# Minibinder design against prefoldin subunit 2

The only tryptophan in prefoldin subunit 2 from Blepharisma stoltei sits on a strand between a cysteine and an arginine, with two more arginines just before it. That strand, its adjoining loops and a neighboring helix formed the site for a 63-residue minibinder. All structures and outcomes here were computed, and no affinity was measured.

Target sequence: MTEQAQQRYYQLRQEYGGVLGKITEFESEKREHLIVLENLRKVEPTRRCWRLVGDALVEKQVSEIIPALEQQCGNMDQVMEALFKKLKETEGELRQLEQLLGVKTDIKQTEPQPTQQKSSGVLVSS

Starting binder: QKKIKKFKKKIVRKLRRILYLIIIYLLAILPDDDDPDTEKVIEKILKIARIFLKISKKILKSQ

A model of the two together, with the target as the first chain:
């Protein structure tokens, strides 16, 4: 029983890190698209541009590329929204298991190191 | 082995995306006035991109 809870705990910690990593990747990918979008919006809409369709570069106009990139950004937002929901669910489960197992934080985050460790007779006063 | 192949494919997909974004930006800002030197640059960029897409396609389809 306790062994299964410990295994579930470590599994969830890995999942939490993985989900957070995925969110970070999508945020970076979206930023890349936004940078290109910002610059493409300054260019004449009829300028030649290329769309990657499968493995082929198909000649298009900038006006046709911008909506495609914008849709990709929207798709990334939808995926990130789902990932944030999963991150919150995973965090909630982790907190429940931490209470059940009495797990100490490896870095002592349950009680931050207070400056209460008195350096000899020195008191911080305001 | 299986994790290494999956990781390599993830890297290749990211490289295809980034290269594509860079290429469409560069080609869009180049002068587009029948200048032969500009057309040569465009042709070289497209040629390199097509070669990369062909090679990376083989990597993504490999088992």
């Amino acid at each position: 029983m306790t062994e299964q809870a410990q295994q579930r705990y470590y599994q969830l910690r890995q999942e939490y890190g993985g989900v957070l990593g995925k969110i970070t990747e999508f945020e970076s990918e979206k930023r890349e698209h936004l940078i290109v979008l910002e610059n493409l919006r300054k260019v004449e809409p009829t300028r030649r541009c290329w769309r990657l369709v499968g493995d082929a570069l198909v000649e298009k106009q900038v006006s046709e590329i911008i909506p495609a990139l914008e849709q990709q950004c929207g798709n990334m937002d939808q995926v990130m929204e789902a990932l944030f929901k999963k991150l919150k669910e995973t965090e909630g489960e982790l907190r429940q298991l931490e209470q059940l197992l009495g797990v100490k934080t490896d870095i002592k985050q349950t009680e931050p190191q207070p400056t209460q460790q008195k350096s000899s007779g020195v008191l911080v006063s305001s | 082995q299986k994790k290494i192949k999956k990781f390599k494919k993830k890297i290749v997909r990211k490289l295809r995306r980034i290269l594509y974004l860079i290429i469409i930006y560069l080609l869009a800002i180049l002068p587009d006035d029948d200048d032969p030197d500009t057309e040569k640059v465009i042709e070289k960029i497209l040629k390199i991109a097509r070669i990369f897409l062909k090679i990376s396609k083989k990597i993504l389809k490999s088992q």

The binder's first helix ran along the target's helix and strand, while its second laid Ile42 and Leu46 against the target's Trp50. Each design was made from the template, meaning the best binder so far, and compared with it. Mutations carried forward only when a design became the template.

## The first helix and the target's strands

Arg16Met, in the first helix, reduced predicted binding. Arg16 had formed a salt bridge with Asp55 in a target loop, and the mutant could not be placed reliably. Methionine keeps a long side chain but has no charge, so the lost pairing was the likely cause.

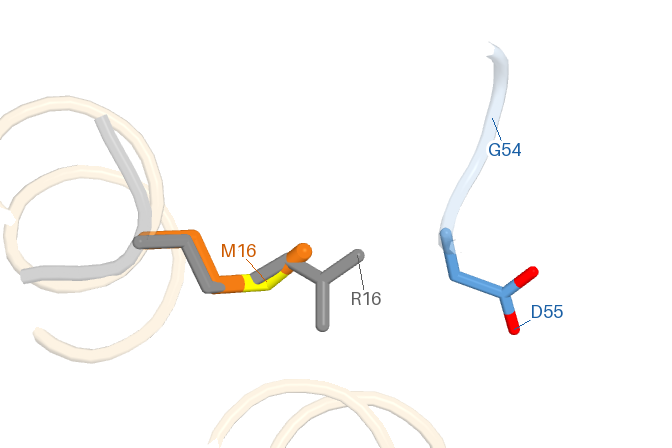
Arg16Met near target Gly54 and Asp55, with the old side chain gray, the new one orange and target residues blue. The close-ups each come from a single predicted structure, whose polar contacts are dashed; the description keeps to bonds found in a majority of the models.

Ile23Thr strengthened the modelled interaction and became the template. Neither residue made steady contact with the target from this first-helix position. Elsewhere, binder Leu27 gained a backbone hydrogen bond to target Arg47, binder Tyr20 lost its bond to the backbone of target Leu52, and binder Asp32 approached the target's like-charged Glu44. These mixed changes did not clearly explain the gain.

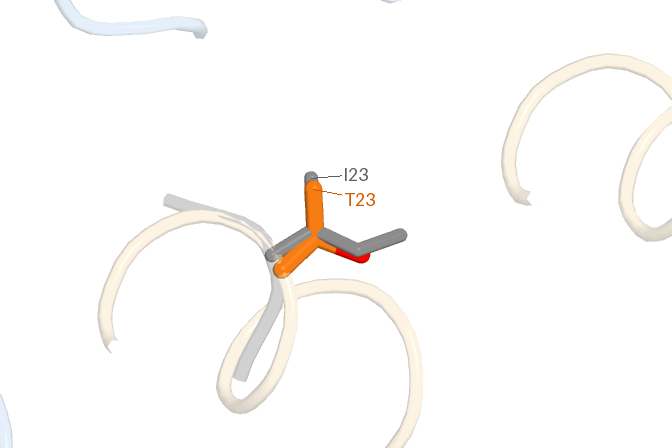
Ile23Thr, with no target residue close enough to be drawn.

Arg17Lys + Ile29Gln + Leu53Ile scored above the template and replaced it. Lys17 kept the salt bridge to target Glu29 but gave up arginine's bridge to Glu32 and its packing against Glu29 and His33. Gln29 added a hydrogen bond to target Asn39, where isoleucine had made no lasting contact. On the second helix, Ile53 retained target Leu52 and Leu57 and also reached Asp55. The additions may have outweighed the losses, but no single mutation could be credited.

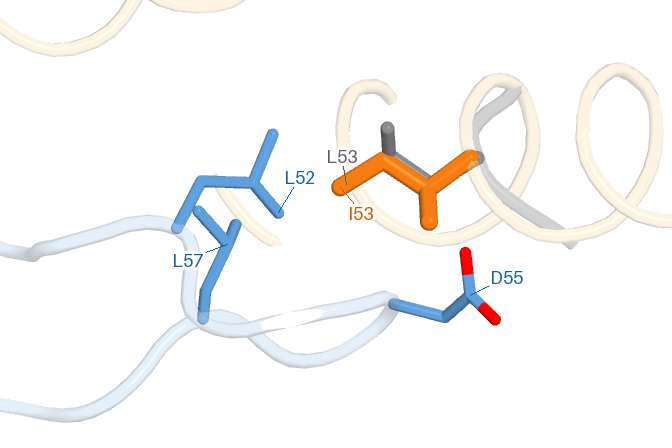
Leu53Ile with target Leu52, Asp55 and Leu57.

With Tyr20Asp, predicted affinity was lower. The tyrosine had lain across target Trp50, Arg51, Leu52 and Leu57 and hydrogen-bonded to the Trp50 backbone. Aspartate kept the Leu52 contact, bonded to that residue's backbone and paired with Arg51. Binder Ile24 also moved from target Cys49 toward Leu40 and Arg51. In this template, the new contacts apparently did not repay the loss of the ring.

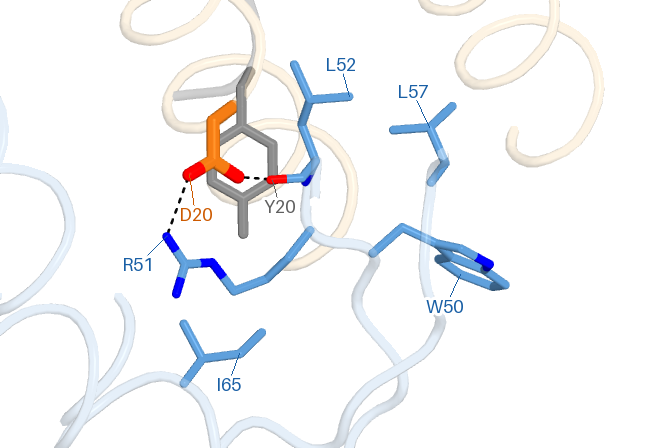
Tyr20Asp with target Trp50, Arg51, Leu52, Leu57 and Ile65.

## The binder's loop and its flanking helices

Asp37Glu left predicted binding essentially unchanged and was not kept. Neither acid engaged the target steadily from this second-helix position, so the extra methylene probably had little to act on.

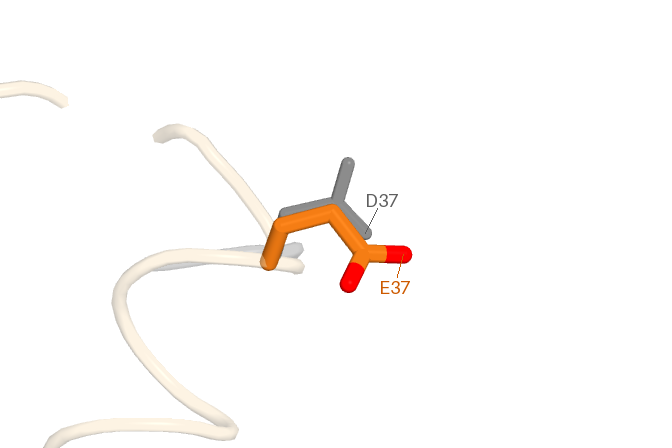
Asp37Glu, with no target residue near enough to appear.

Pro31Ser was predicted to destabilize the complex greatly. This loop proline had only grazed target Arg47, yet the serine variant had no dependable binding mode. So light a contact did not explain the loss; proline's restricted backbone may have helped shape this template's loop.

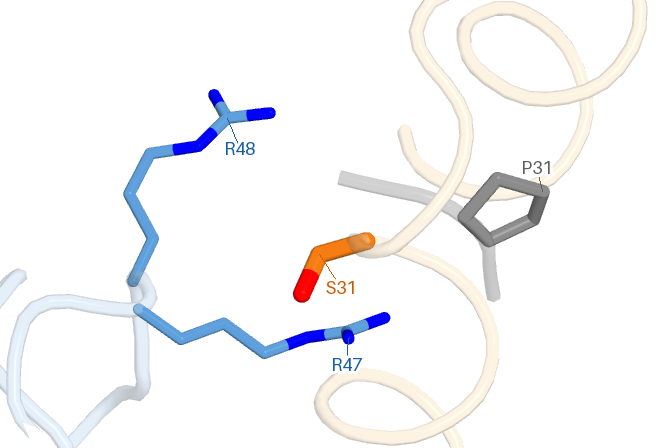
Pro31Ser laid onto the template's pose, near target Arg47 and Arg48.

Leu27Tyr + Gln29Phe + Ile42Leu scored far below the template. Leu27 and Ile42 had rested against target Trp50, and Gln29 had hydrogen-bonded to target Asn39. No convincing complex emerged. Phenylalanine cannot make that side-chain bond, and the other two mutations may have disturbed the fit around the tryptophan, but their effects were not separated.

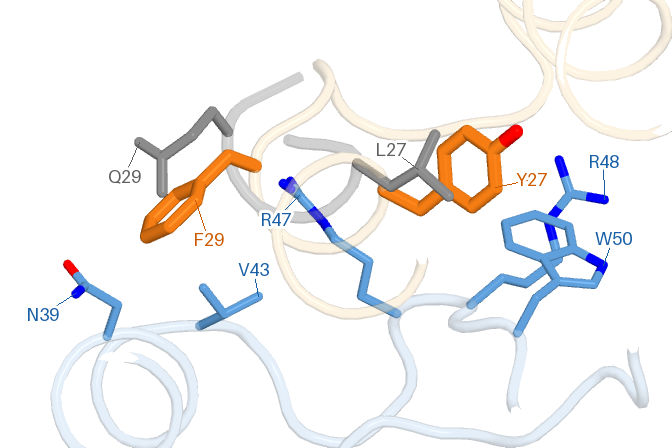
Leu27Tyr and Gln29Phe with target Asn39, Val43, Arg47, Arg48 and Trp50.

Arg16Gly + Lys17Arg + Gln29Ile made the modelled interaction much weaker, and the binder's placement became uncertain. In the template, Arg16 touched target Leu52, bonded to the Gly54 backbone and paired with Asp55, while Lys17 and Gln29 engaged target Glu29 and Asn39. Two mutations merely restored starting residues. That made Gly16, which lacks a side chain and tends to loosen helices, a plausible but unproven cause.

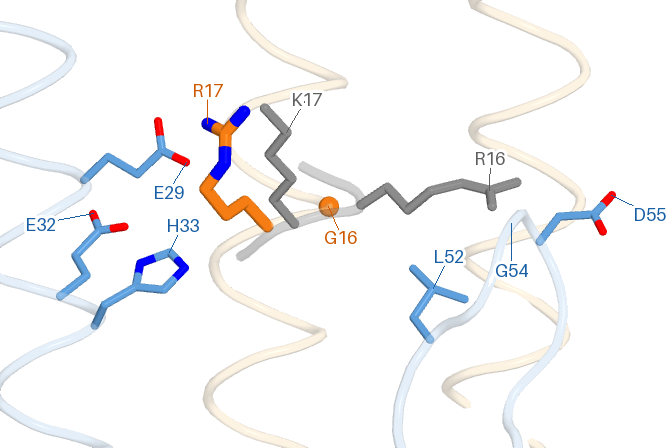
Arg16Gly and Lys17Arg with target Glu29, Glu32, His33, Leu52, Gly54 and Asp55.

## Around the target's Trp50 and Arg48

Leu27Gly sharply reduced predicted binding. It removed a first-helix side chain that had leaned on target Trp50, and the model found no reliable arrangement. With the rest of the template unchanged, nothing appeared to make up for the missing leucine.

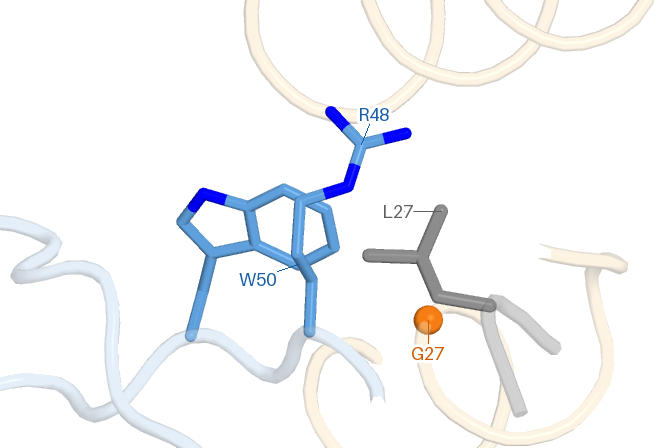
Leu27Gly beside target Arg48 and Trp50.

For Glu39Leu, predicted affinity was far lower. Binder Glu39, on the second helix, had formed a salt bridge with target Arg48, which leucine only brushed. Since the two side chains are similar in size, the result suggested that the negative charge mattered.

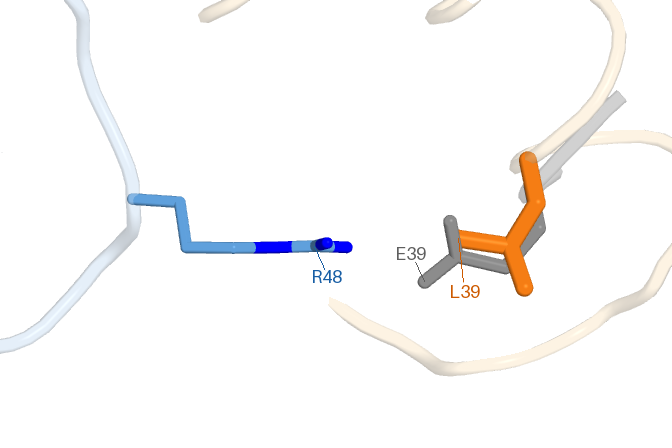
Glu39Leu beside target Arg48.

Leu46Gln was predicted to destabilize the complex severely. Leu46 had packed against target Trp50 from the second helix, and the mutant could not be positioned with confidence. A polar amide is costly to bury and was probably a poor partner for the indole ring.

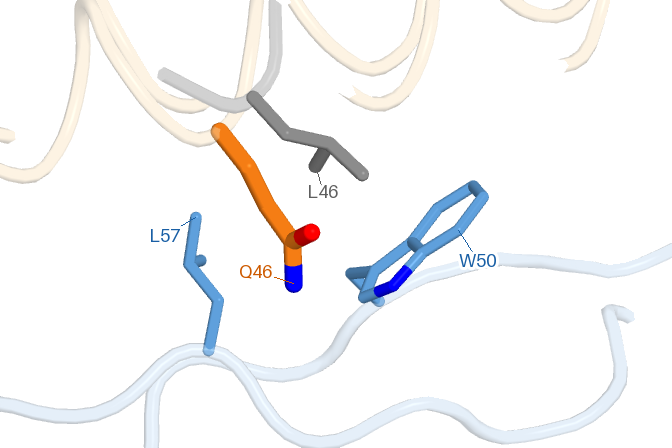
Leu46Gln laid onto the template's pose, near target Trp50 and Leu57.

Asp32Trp + Leu46Phe + Ala49Thr scored far below the template and gave no trustworthy structure of the complex. Binder Asp32 had lain against target Arg47 and binder Leu46 against Trp50, while Ala49 scarcely reached target Leu57. Two larger aromatic side chains may have crowded the interface, though no one mutation could be blamed.

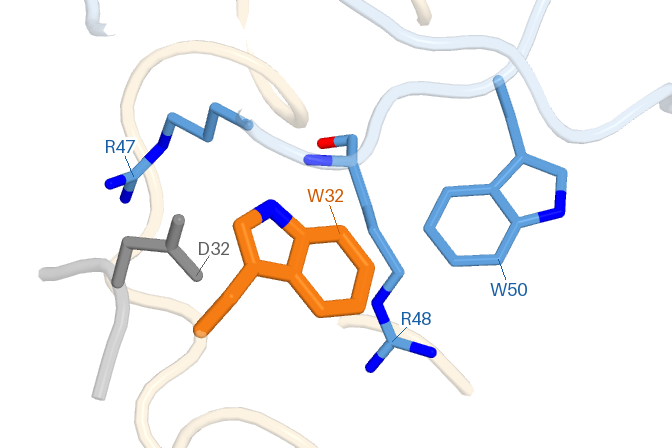
Asp32Trp with target Arg47, Arg48 and Trp50.

## The target's strand edge and adjacent helix

Arg16Val + Tyr20Glu + Leu30Phe weakened the modelled interaction. Val16 lost arginine's links to target Gly54 and Asp55 and hardly met Leu52. Phe30 lost leucine's backbone hydrogen bond to target Arg47. Glu20 behaved as aspartate had, trading the ring's broad packing for a salt bridge to target Arg51 and a bond to the Leu52 backbone. Binder Asp32 also switched from target Arg47 to a salt bridge with Arg48. Together, the losses seemed to exceed the gains.

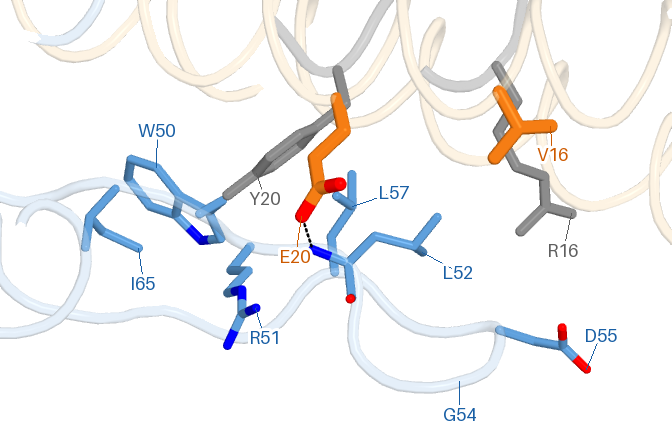
Arg16Val and Tyr20Glu with target Trp50, Arg51, Leu52, Gly54 and Asp55.

Tyr20Ile + Glu39Tyr + Lys57Asn greatly lowered predicted affinity, leaving no well-defined complex. The design removed the tyrosine that lay along the target's strand, as well as the charges that paired with target Arg48 and Asp55. The earlier Glu39Leu result made the lost acid a suspect, but all three mutations could have contributed.

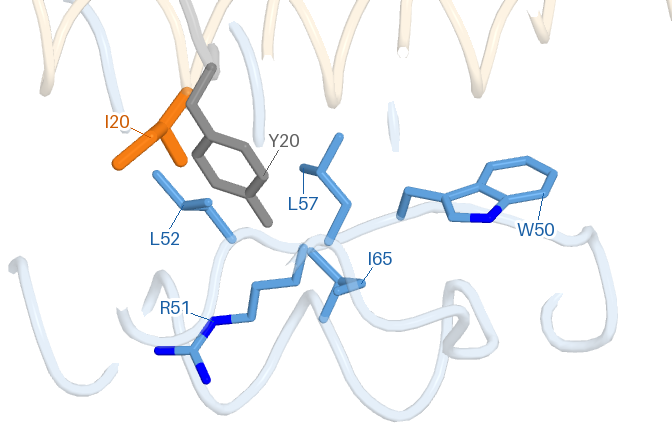
Tyr20Ile with target Trp50, Arg51, Leu52, Leu57 and Ile65.

After Tyr25Ile, predicted binding was much reduced. This first-helix tyrosine had spanned Val36 and Asn39 on the target's helix, whereas isoleucine reached only Val36. The shorter, branched side chain probably covered too little of that surface.

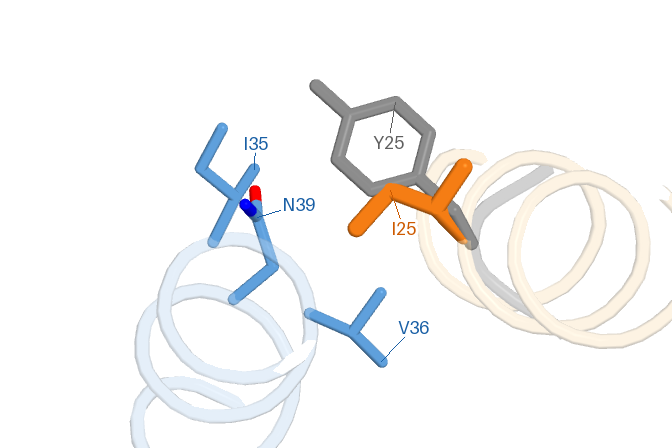
Tyr25Ile with target Ile35, Val36 and Asn39.

Tyr20Asp + Leu27Gly + Pro31Ser improved predicted binding and became the template, although each mutation alone had scored below the same parent. Asp20 again exchanged the ring's broad packing for a bridge to target Arg51 and a bond to the Leu52 backbone. Gly27 only skimmed target Arg48, Cys49 and Trp50. Ser31, unlike proline, lay against target Arg48 and hydrogen-bonded to its backbone.

Binder Thr23 now met target Trp50 and bonded to its backbone, and binder Lys14 paired with target Glu32. In exchange, binder Ile24 left target Val36 and Cys49, and Gln29 lost its bond to target Asn39. Removing two bulky side chains together may have let the first helix settle closer to the strand, where short polar residues could reach its backbone.

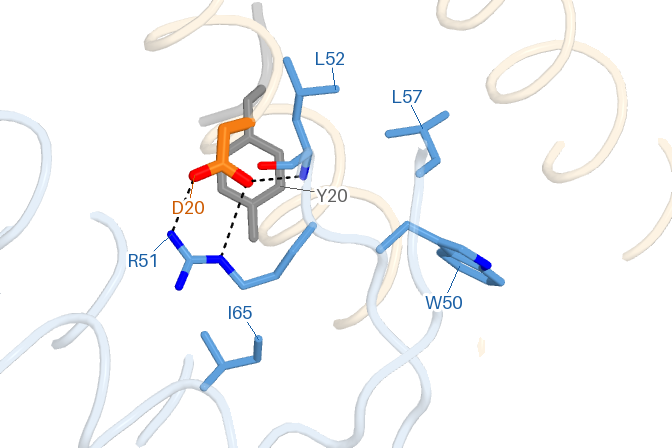
Tyr20Asp among target Trp50, Arg51, Leu52, Leu57 and Ile65.

Tyr25Gln + Ala28Asp + Ser31Gln scored far below this new template, with no reliable placement. Tyr25 had contacted target Asn39, the Ala28 backbone had bonded to target Arg47, and Ser31 had bonded to the target's Arg48 backbone. Larger residues at 28 and 31 may have obstructed the close approach, and losing the ring at 25 may have added to the cost.

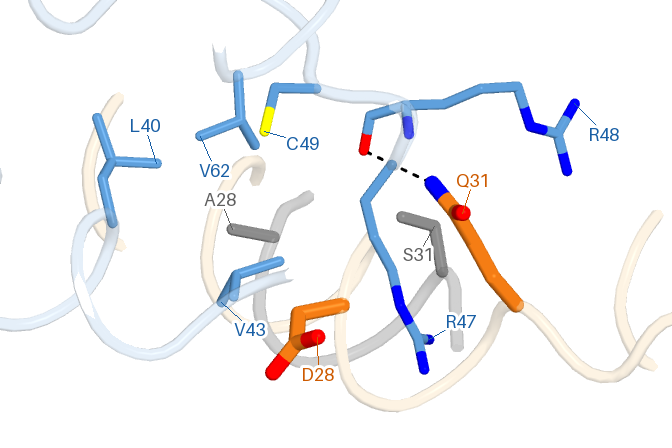
Ala28Asp and Ser31Gln with target Leu40, Val43, Arg47, Arg48, Cys49 and Val62.

With Thr23Ile + Ala49Leu + Ile53Leu, the modelled interaction became far weaker. Ile23 still touched target Trp50 and Leu57 but lacked the hydroxyl that had bonded to the Trp50 backbone. The main-chain bond between binder Ile24 and Trp50 disappeared too. Leu49 lost alanine's faint contact with target Leu57, and Leu53 merely grazed target Asp55, where isoleucine had packed against Leu52, Asp55 and Leu57. Lost hydrogen bonding and looser packing probably shared the blame.

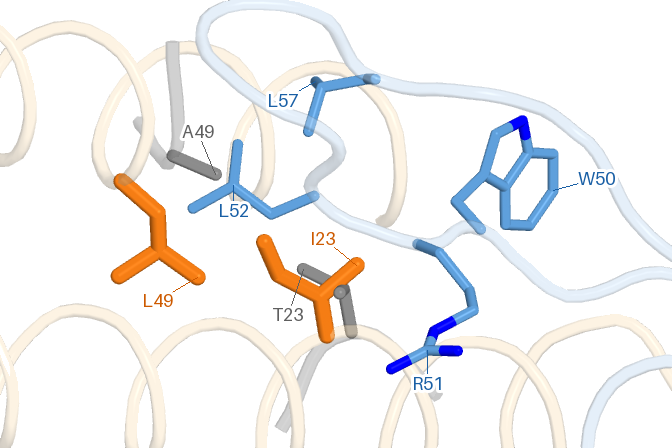
Thr23Ile and Ala49Leu with target Trp50, Arg51, Leu52 and Leu57.

Asp20Ser + Leu21Glu + Ile53Glu was predicted to destabilize the complex heavily, and no credible binding mode remained. Serine removed the charge that paired with target Arg51. Leu21 had rested on target Glu32, His33 and Val36, and Ile53 on target Leu52, Asp55 and Leu57. Each glutamate thus replaced a hydrophobic contact beside a target acid, plausibly adding repulsion, though the three effects were not isolated.

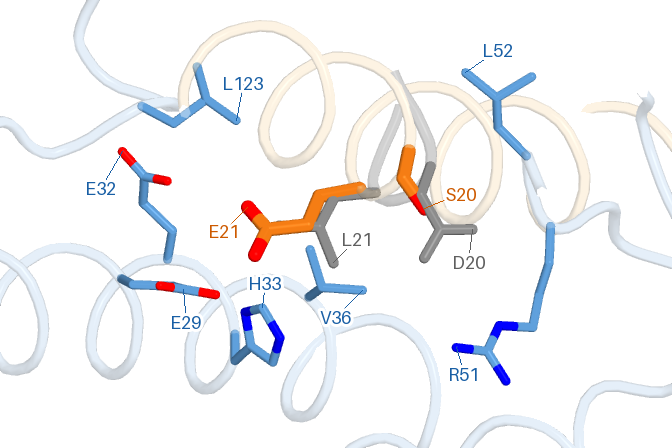
Asp20Ser and Leu21Glu with target Glu29, Glu32, His33, Val36, Arg51 and Leu52.

## The interface as a whole

The best design carried Arg17Lys + Tyr20Asp + Ile23Thr + Leu27Gly + Ile29Gln + Pro31Ser + Leu53Ile. It scored far above the starting binder, and its interface was predicted with confidence.

Final binder: QKKIKKFKKKIVRKLRKILDLITIYLGAQLSDDDDPDTEKVIEKILKIARIFIKISKKILKSQ

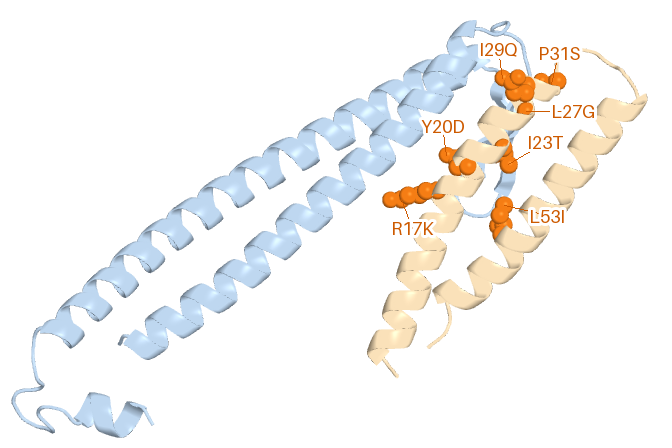
The final complex, with the target pale blue, the binder pale orange and side chains that differ from the start as orange spheres.

The predictions favored short polar side chains along the target's strand, with binder Asp20, Thr23 and Ser31 bonding to the backbone of target Leu52, Trp50 and Arg48, respectively. Asp20, Gly27 and Ser31 were favored as a set and disfavored singly. Hydrophobic packing surrounded these bonds: binder Ile42 and Leu46 on target Trp50, Ile53 on target Leu52 and Leu57, and Leu21, Ile24 and the Tyr25 ring on the target's helical surface.

They also favored complementary charge, with binder acids at 20 and 39 facing target Arg51 and Arg48, and Arg16 facing target Asp55. Binder Asp32 and the lysines at 10, 14, 17 and 57 made further salt bridges that were never tested alone. For predicted affinity, the changes to avoid were neutralizing position 16 or 39, making Leu46 polar and shortening Tyr25. On the weaker evidence of combined mutations, so were larger residues at 28, 31 or 32 and acids at 21 or 53.